User: The target is the YjcQ protein from Eubacteriales, and the binder is a nanobody.

Target sequence: MLTKEAKTVLYQLYKEYLVRRDGNVSRSRAKCFSSAESIHASLFPDWSLEDVEDVLRELGRNGFLDNSYADDTIYDCSLSDVAIVKMENQKKETLLTVADFISKFIP

Starting binder: QVQLQESGGGLVQPGGSLRLSCAASGFTISEYFMYWVRQAPEKGLEWVSDINLYTGATYYKDSVKGRFTVSRDNAKNTLYLQMNSLKPEDAAQYYCARNNFGDDYFGKFGYRGQGTQVTVSS

In silico complex, binder last:
């Protein structure tokens, strides 16, 4: 269902969520990523902003992100509870699959 | 409790400058994503800028890049918006807002103040 780029972004956002959780940030705070421009600059600087925005919209349409819009701008973006639960339930199996998945999409 | 109070709006000529302030109480601004948003007559809310709580980095809508600067003074718990080279299309009610981390549900922007009016004369 998701494109390859969308899977890459979802994994990277979840990875950042986990880093924050290890730093004792609460679940509700750790899942929030602010604006699309913030995500682009901090996590995907080598991508075009337009491509990052398109992927965030795809993830929103598919229920993995809770996106907030002002006009046509994504000003706030959070991992959905569905996304967090899915990634948590796949941890053991995902360790091998995530390594293989990322190796296919890293430029 | 949680309050945001915007000030510094007014009437300016095109090309003029204004500095908006947002005094916050009931929470610490450095612990939240903070936003400036605006609303022109007969339009919805428009995102203008934000400051990232983790990095302190600032981000802007393309139409205001290079003209507007957001900053914060954590000692005064106050957010600022320096607006230079103002244009008629910048005329709006300006609000500061903080995000709502989902556990404290008060809408998509969480809390915002009553706003401050910026008018740019023709």
């Amino acid at each position: 269902m998701l494109t390859k780029e969308a899977k890459t972004v979802l994994y990277q956002l979840y990875k950042e969520y986990l880093v924050r959780r290890d730093g004792n940030v609460s679940r509700s705070r750790a899942k929030c990523f602010s604006s699309a421009e913030s995500i682009h600059a901090s996590l995907f600087p080598d991508w075009s902003l337009e491509d990052v925005e398109d992927v965030l919209r795809e993830l929103g349409r598919n229920g993995f992100l809770d996106n907030s819009y002002a006009d046509d701008t994504i000003y706030d973006c959070s991992l959905s509870d569905v996304a967090i639960v899915k990634m948590e339930n796949q941890k053991k199996e995902t360790l091998l699959t995530v390594a293989d998945f990322i190796s296919k999409f890293i430029p | 409790q949680v309050q945001l109070q915007e000030s510094g709006g007014g009437l300016v000529q095109p090309g003029g400058s204004l500095r908006l302030s947002c005094a916050a109480s009931g929470f610490t601004i450095s612990e939240y994503f903070m936003y400036w948003v605006r609303q022109a007559p007969e339009k919805g809310l428009e995102w203008v800028s934000d400051i990232n709580l983790y990095t302190g980095a600032t981000y802007y809508k393309d139409s205001v890049k290079g003209r507007f600067t957001v900053s914060r003074d954590n000692a005064k718990n106050t957010l600022y918006l320096q607006m230079n080279s103002l244009k008629p299309e910048d005329a709006a009610q300006y609000y500061c807002a903080r995000n709502n981390f989902g556990d404290d549900y008060f809408g998509k922007f969480g809390y915002r103040g009553q706003g401050t009016q910026v008018t740019v004369s023709s």

Where is the site?

Expert: It spans target helices (R20, R29, E37, A41), a loop (C32 to S35) and strands (S68, T73, Y75). Every structure and binding effect here is computed, not measured. Numbering is sequential along each chain, not by an antibody scheme. Each trial is compared with the parent sequence, the best design so far.

User: With F33Y, D50T and F109L, does the binder become less sticky?

Expert: Yes, it is predicted to be less sticky. In the parent sequence, binder F33 rests on target C32, F33 and S34, D50 hydrogen-bonds to target S35, and F109 meets target Y75. The variant has no reliable pose, and no single edit can be blamed.

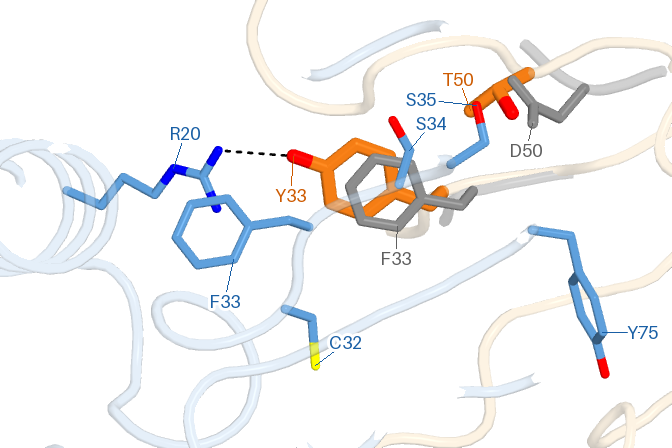
Binder edits F33Y and D50T near target C32 to S35, with old side chains gray, new ones orange and target residues blue. Only one of the repeated predictions is pictured each time, with dashes for its possible hydrogen bonds; the text goes by what most predictions agree on, which may be fewer bonds.

User: Does L53W weaken or strengthen binding?

Expert: It strengthens predicted binding. In CDR2, L53 has no stable contact, whereas W53 lies against target V25 and R29, probably because its broad ring reaches farther. Binder Y35 also gains contact with target S34, while Y54 loses a hydrogen bond to target R29's backbone. This becomes the parent sequence.

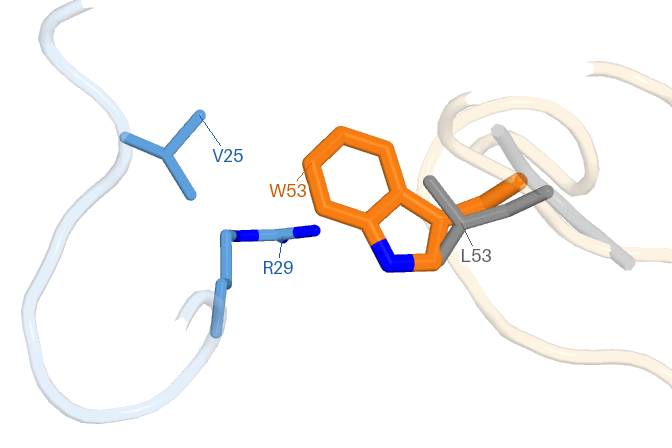
Binder edit L53W with target V25 and R29.

User: Any binding benefit from Y32W, W53L and K108S?

Expert: None, they are a large predicted liability. Binder Y32 only grazes target R29, but W53 packs there, and K108 in CDR3 lies against target S68 and Y75. No dependable pose emerges; undoing the helpful tryptophan likely contributes.

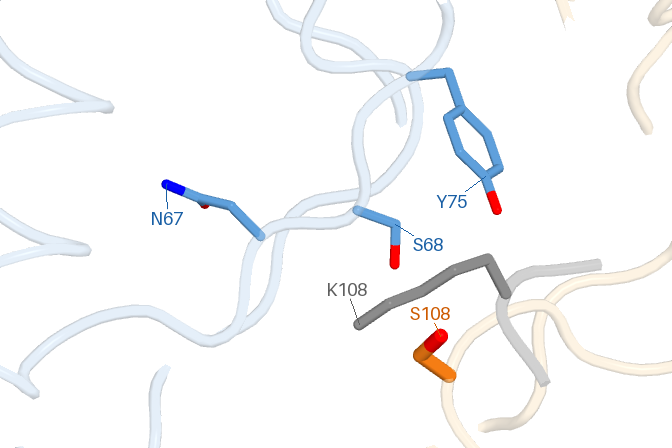
Binder edit K108S with target N67, S68 and Y75.

User: True or false: Y32W with Y35F makes a weaker binder.

Expert: True, much weaker in the prediction. Y35 in CDR1 hydrogen-bonds to target D76, and phenylalanine lacks the necessary hydroxyl. That may matter, but the pose is uncertain and Y32W could contribute.

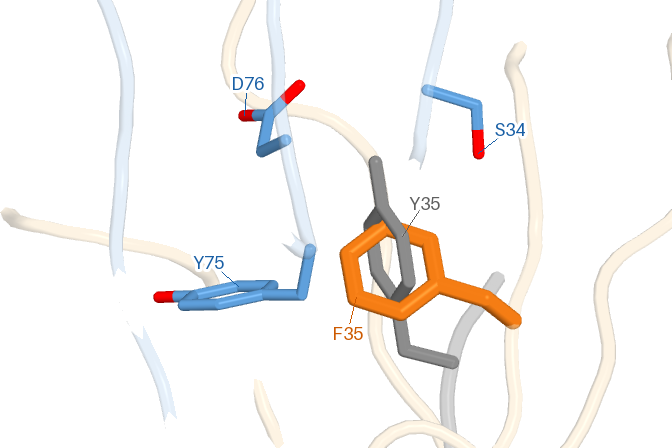
Binder edit Y35F with target S34, Y75 and D76.

User: Is the binder less sticky with F101Q and K108P?

Expert: Yes, far less, as modelled. F101 in CDR3 sits against target R29 and C32, while binder K108's backbone hydrogen-bonds to target Y75. Glutamine removes a ring and proline constrains the backbone, so either might explain the unsettled pose.

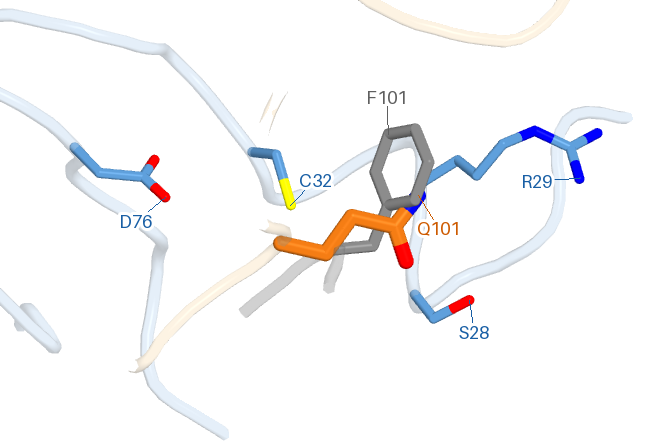
Binder edit F101Q with target S28, R29 and C32.

User: Do D50T, G102T and F109L weaken or strengthen binding?

Expert: They greatly weaken predicted binding. Binder D50 hydrogen-bonds to target S34 and S35, G102 brushes target C32, and F109 leans on target Y75. The variant cannot be placed reliably, so losing the carboxylate or the ring is only a plausible cause.

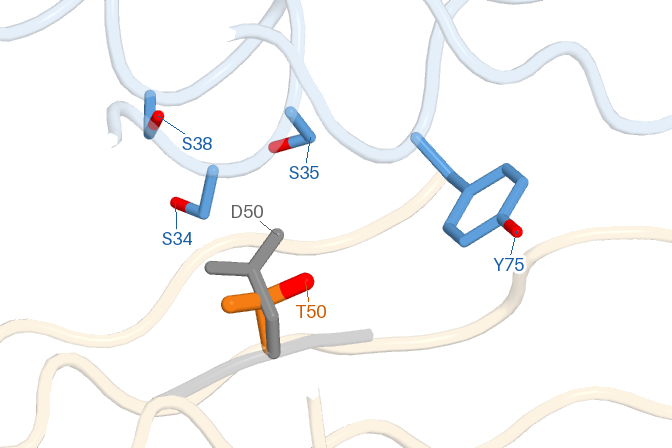
Binder edit D50T, overlaid on the parent's pose, with target S34 and S35.

User: Any benefit from F109M alone?

Expert: None, it is a predicted liability. A flexible chain replaces the CDR3 ring against target Y75. It may fit less well in this parent sequence, though no trustworthy pose shows how.

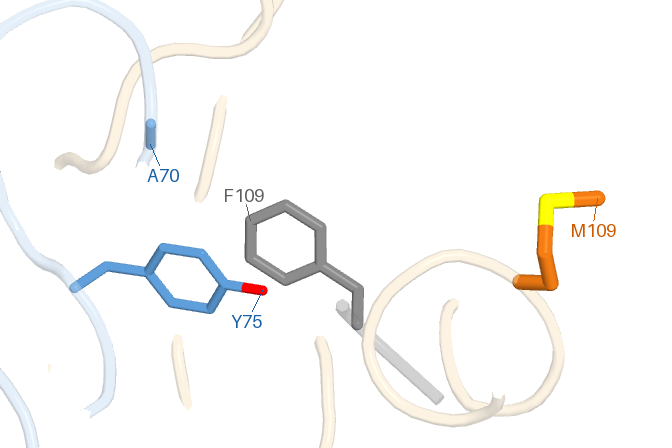
Binder edit F109M, overlaid on the parent's pose, with target A70 and Y75.

User: True or false: Y35H, Y54F and F101D make a weaker binder.

Expert: True, computed binding falls sharply. Binder Y35 contacts target S34, Y75 and D76, Y54 meets target R20 and V25, and F101 covers target R29 and C32. The new contacts are unresolved, but smaller residues at 35 and 101 could sacrifice packing.

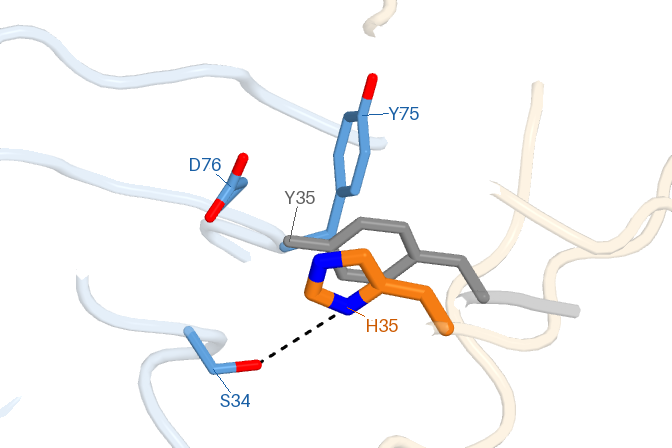
Binder edit Y35H with target S34, Y75 and D76.

User: With Y32W, D50L and F101D, is the binder less sticky?

Expert: Yes, it is expected to be much less sticky. Leucine cannot replace D50's hydrogen bonds to the target serines, and aspartate lacks F101's broad face. Both are possible causes, as is added bulk at 32, but the pose is undetermined.

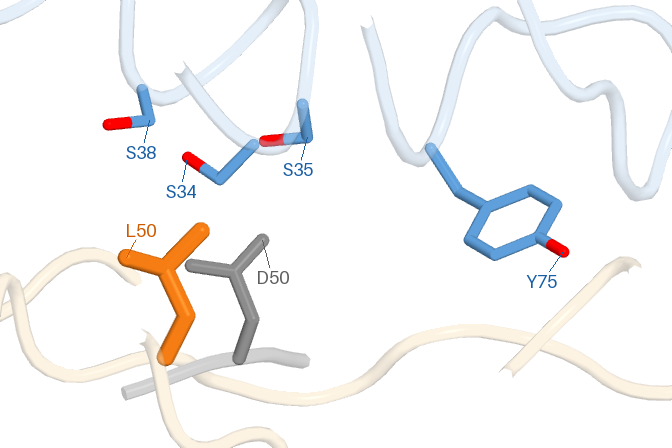
Binder edit D50L with target S34, S35 and S38.

User: Do E31Y and D50S weaken or strengthen binding?

Expert: They weaken modelled binding considerably. E31 in CDR1 bonds to target R29 through its backbone, which tyrosine could in principle preserve. Binder S50 may be too short to bridge target S34 and S35, though no firm pose separates these effects.

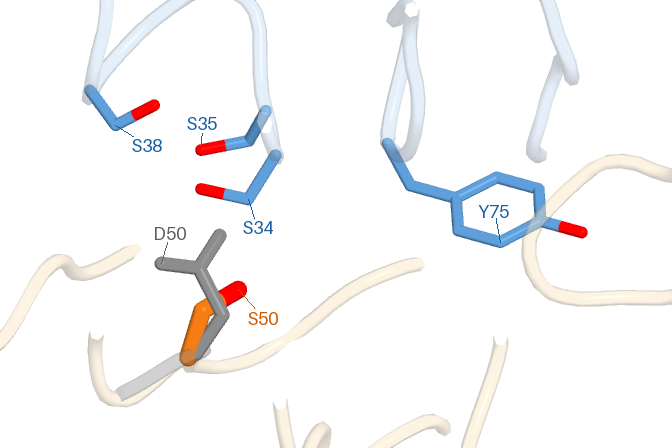
Binder edit D50S, overlaid on the parent's pose, with target S34 and S35.

User: Any binding benefit from W53D?

Expert: None, it is a major predicted liability, with no reliable pose. Small, charged aspartate probably cannot cover target V25 and R29 as tryptophan does. Leucine also fares worse than tryptophan, suggesting that size matters alongside hydrophobicity.

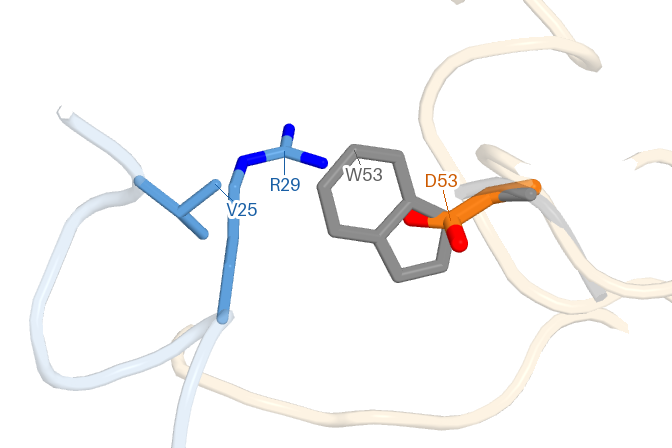
Binder edit W53D, overlaid on the parent's pose, with target V25 and R29.

User: True or false: Y32A, Y59I and F101Y make a weaker binder.

Expert: True, far weaker by prediction. Y59 in CDR2 lies along target helix residues E37, S38 and A41, which branched isoleucine may cover poorly. Trimming Y32 or adding a hydroxyl to F101, both near target R29, could also hurt; the new arrangement is unclear.

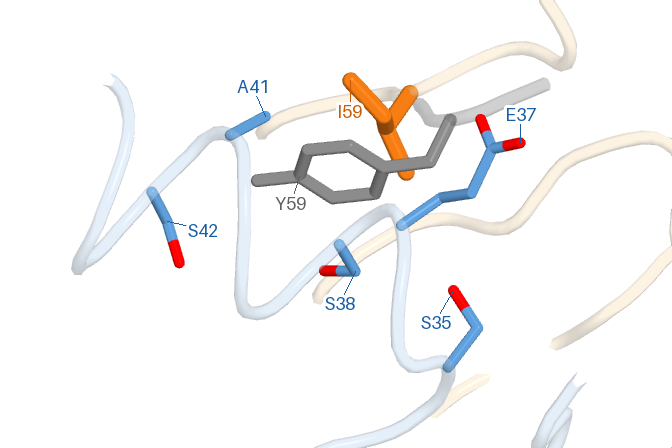
Binder edit Y59I with target E37, S38 and A41.

User: Do Y59Q and F109L leave the binder less sticky?

Expert: Yes, predicted stickiness drops steeply. The binder gives up one ring against the target helix and another against target Y75. Lost aromatic packing is a reasonable inference, without a convincing pose to confirm it.

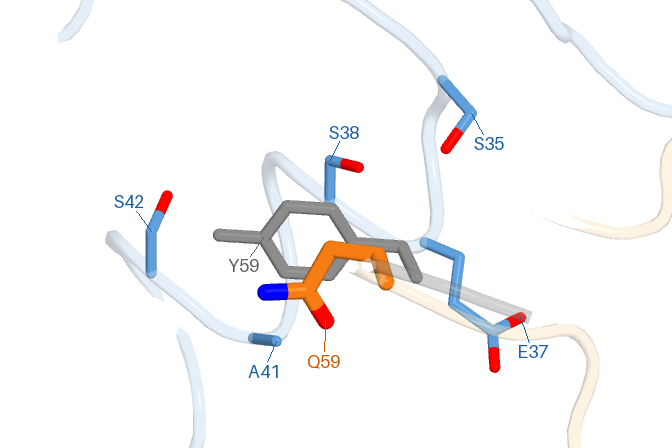
Binder edit Y59Q with target E37, S38 and A41.

User: Do Y59G and G102D weaken or strengthen binding?

Expert: They severely weaken computed binding. Glycine removes the side chain lying on the target helix, while aspartate adds bulk and charge near target C32. Either could account for the poorly defined pose.

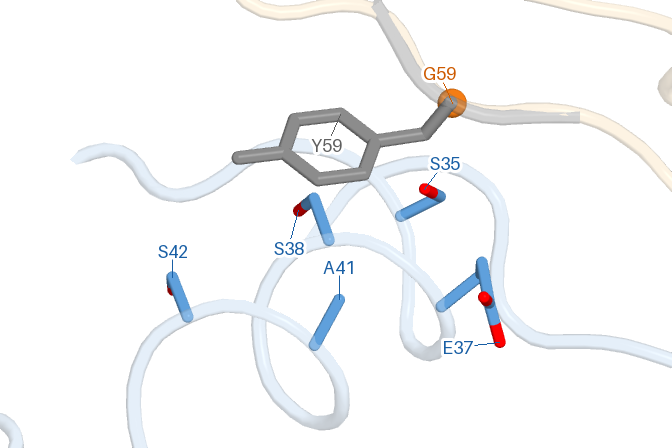
Binder edit Y59G, overlaid on the parent's pose, with target E37, S38 and A41.

User: Any benefit from N52D, Y105G and F109M?

Expert: Yes, a predicted benefit. In CDR2, N52 only skims target R20, whereas negatively charged D52 forms a salt bridge with it. Binder position 105 has no stable contact either way, and M109 keeps the packing and backbone hydrogen bond with target Y75. Since F109M alone hurts, N52D, Y105G or both presumably compensate. All three enter the parent sequence.

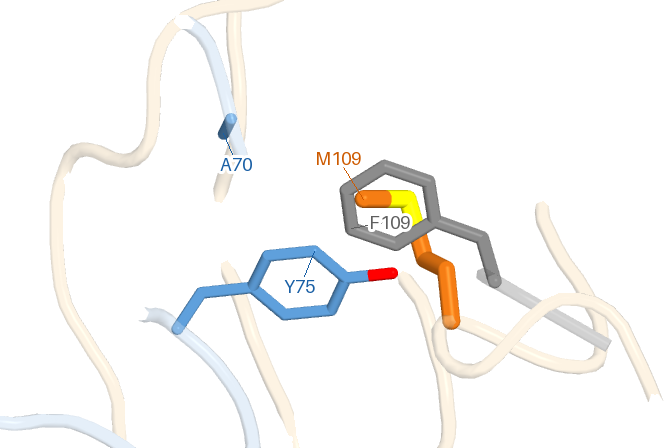
Binder edit F109M with target A70 and Y75.

User: True or false: G102T with K108R makes a weaker binder.

Expert: False, it is predicted to be stronger. Binder K108 now only brushes target S68 and Y75, while R108 packs against S68 and forms a salt bridge with target D76. Binder T102, like G102, makes only glancing contact. Binder Y35 gains a hydrogen bond to target Y75's backbone as M109 loses its own bond to that residue. Arginine's reach may explain the gain, but neither edit is tested alone. Both join the parent sequence.

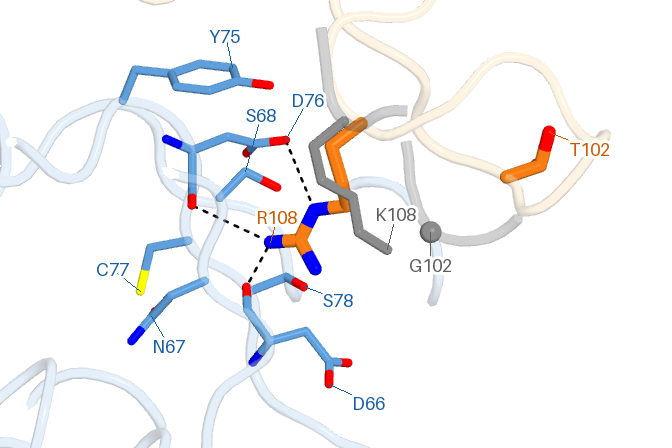
Binder edits K108R and G102T with target S68, Y75 and D76.

User: With D50T, Y54D and Y59K, does the binder become less sticky?

Expert: Yes, far less sticky in the prediction. Binder T50 loses the hydrogen bonds to target S34 and S35, D54 loses the packing on target R20 and V25, and K59 merely grazes target S38. The pose shifts, bringing binder E46 near target D71, a like charge. The combined losses probably loosen CDR2's hold, and the parent sequence stays.

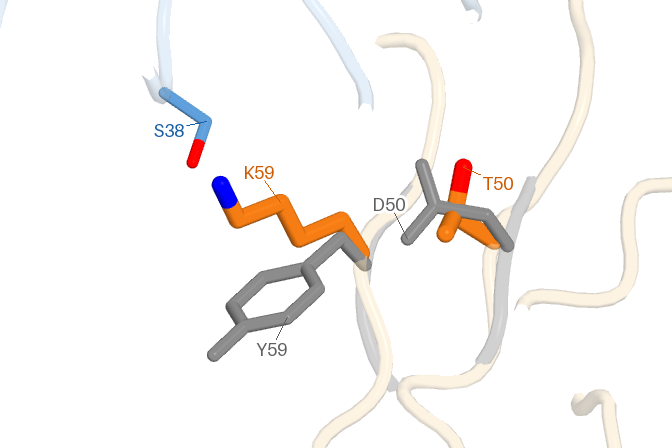
Binder edits Y59K and D50T near target S38, with the old binder overlaid on the new pose.

User: Which design is best overall?

Expert: The one carrying N52D, L53W, G102T, Y105G, K108R and F109M. It is predicted to bind far better than the start, with a confidently modelled interface.

Its sequence: QVQLQESGGGLVQPGGSLRLSCAASGFTISEYFMYWVRQAPEKGLEWVSDIDWYTGATYYKDSVKGRFTVSRDNAKNTLYLQMNSLKPEDAAQYYCARNNFTDDGFGRMGYRGQGTQVTVSS

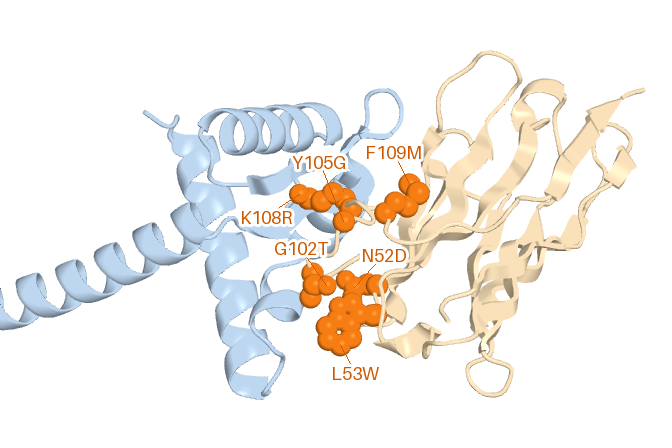
The final complex, with the target pale blue, the binder pale orange and side chains that differ from the start as orange spheres.

User: What does this target want from a binder?

Expert: The predictions favor broad aromatic coverage: binder W53 on target V25 and R29, Y54 on target R20 and V25, Y59 along the target's E37 to A41 stretch, and F101 on target R29 and C32. Binder F33, Y35 and framework W47 cover the target loop and Y75. Of these, only position 53 is tested alone.

They also favor matched polar partners: binder D50 for target S34 and S35, R108 for target D76, and K65 for target E37. Binder D52 may help near target R20, although that salt bridge is not among the final design's contacts. Against target Y75, binder position 109 takes phenylalanine or, depending on accompanying edits, methionine.

The predictions disfavor leucine or aspartate at binder position 53. Every variant replacing binder Y35, D50, Y54, Y59 or F101 also fares worse, though always alongside other edits, so those side chains are best kept.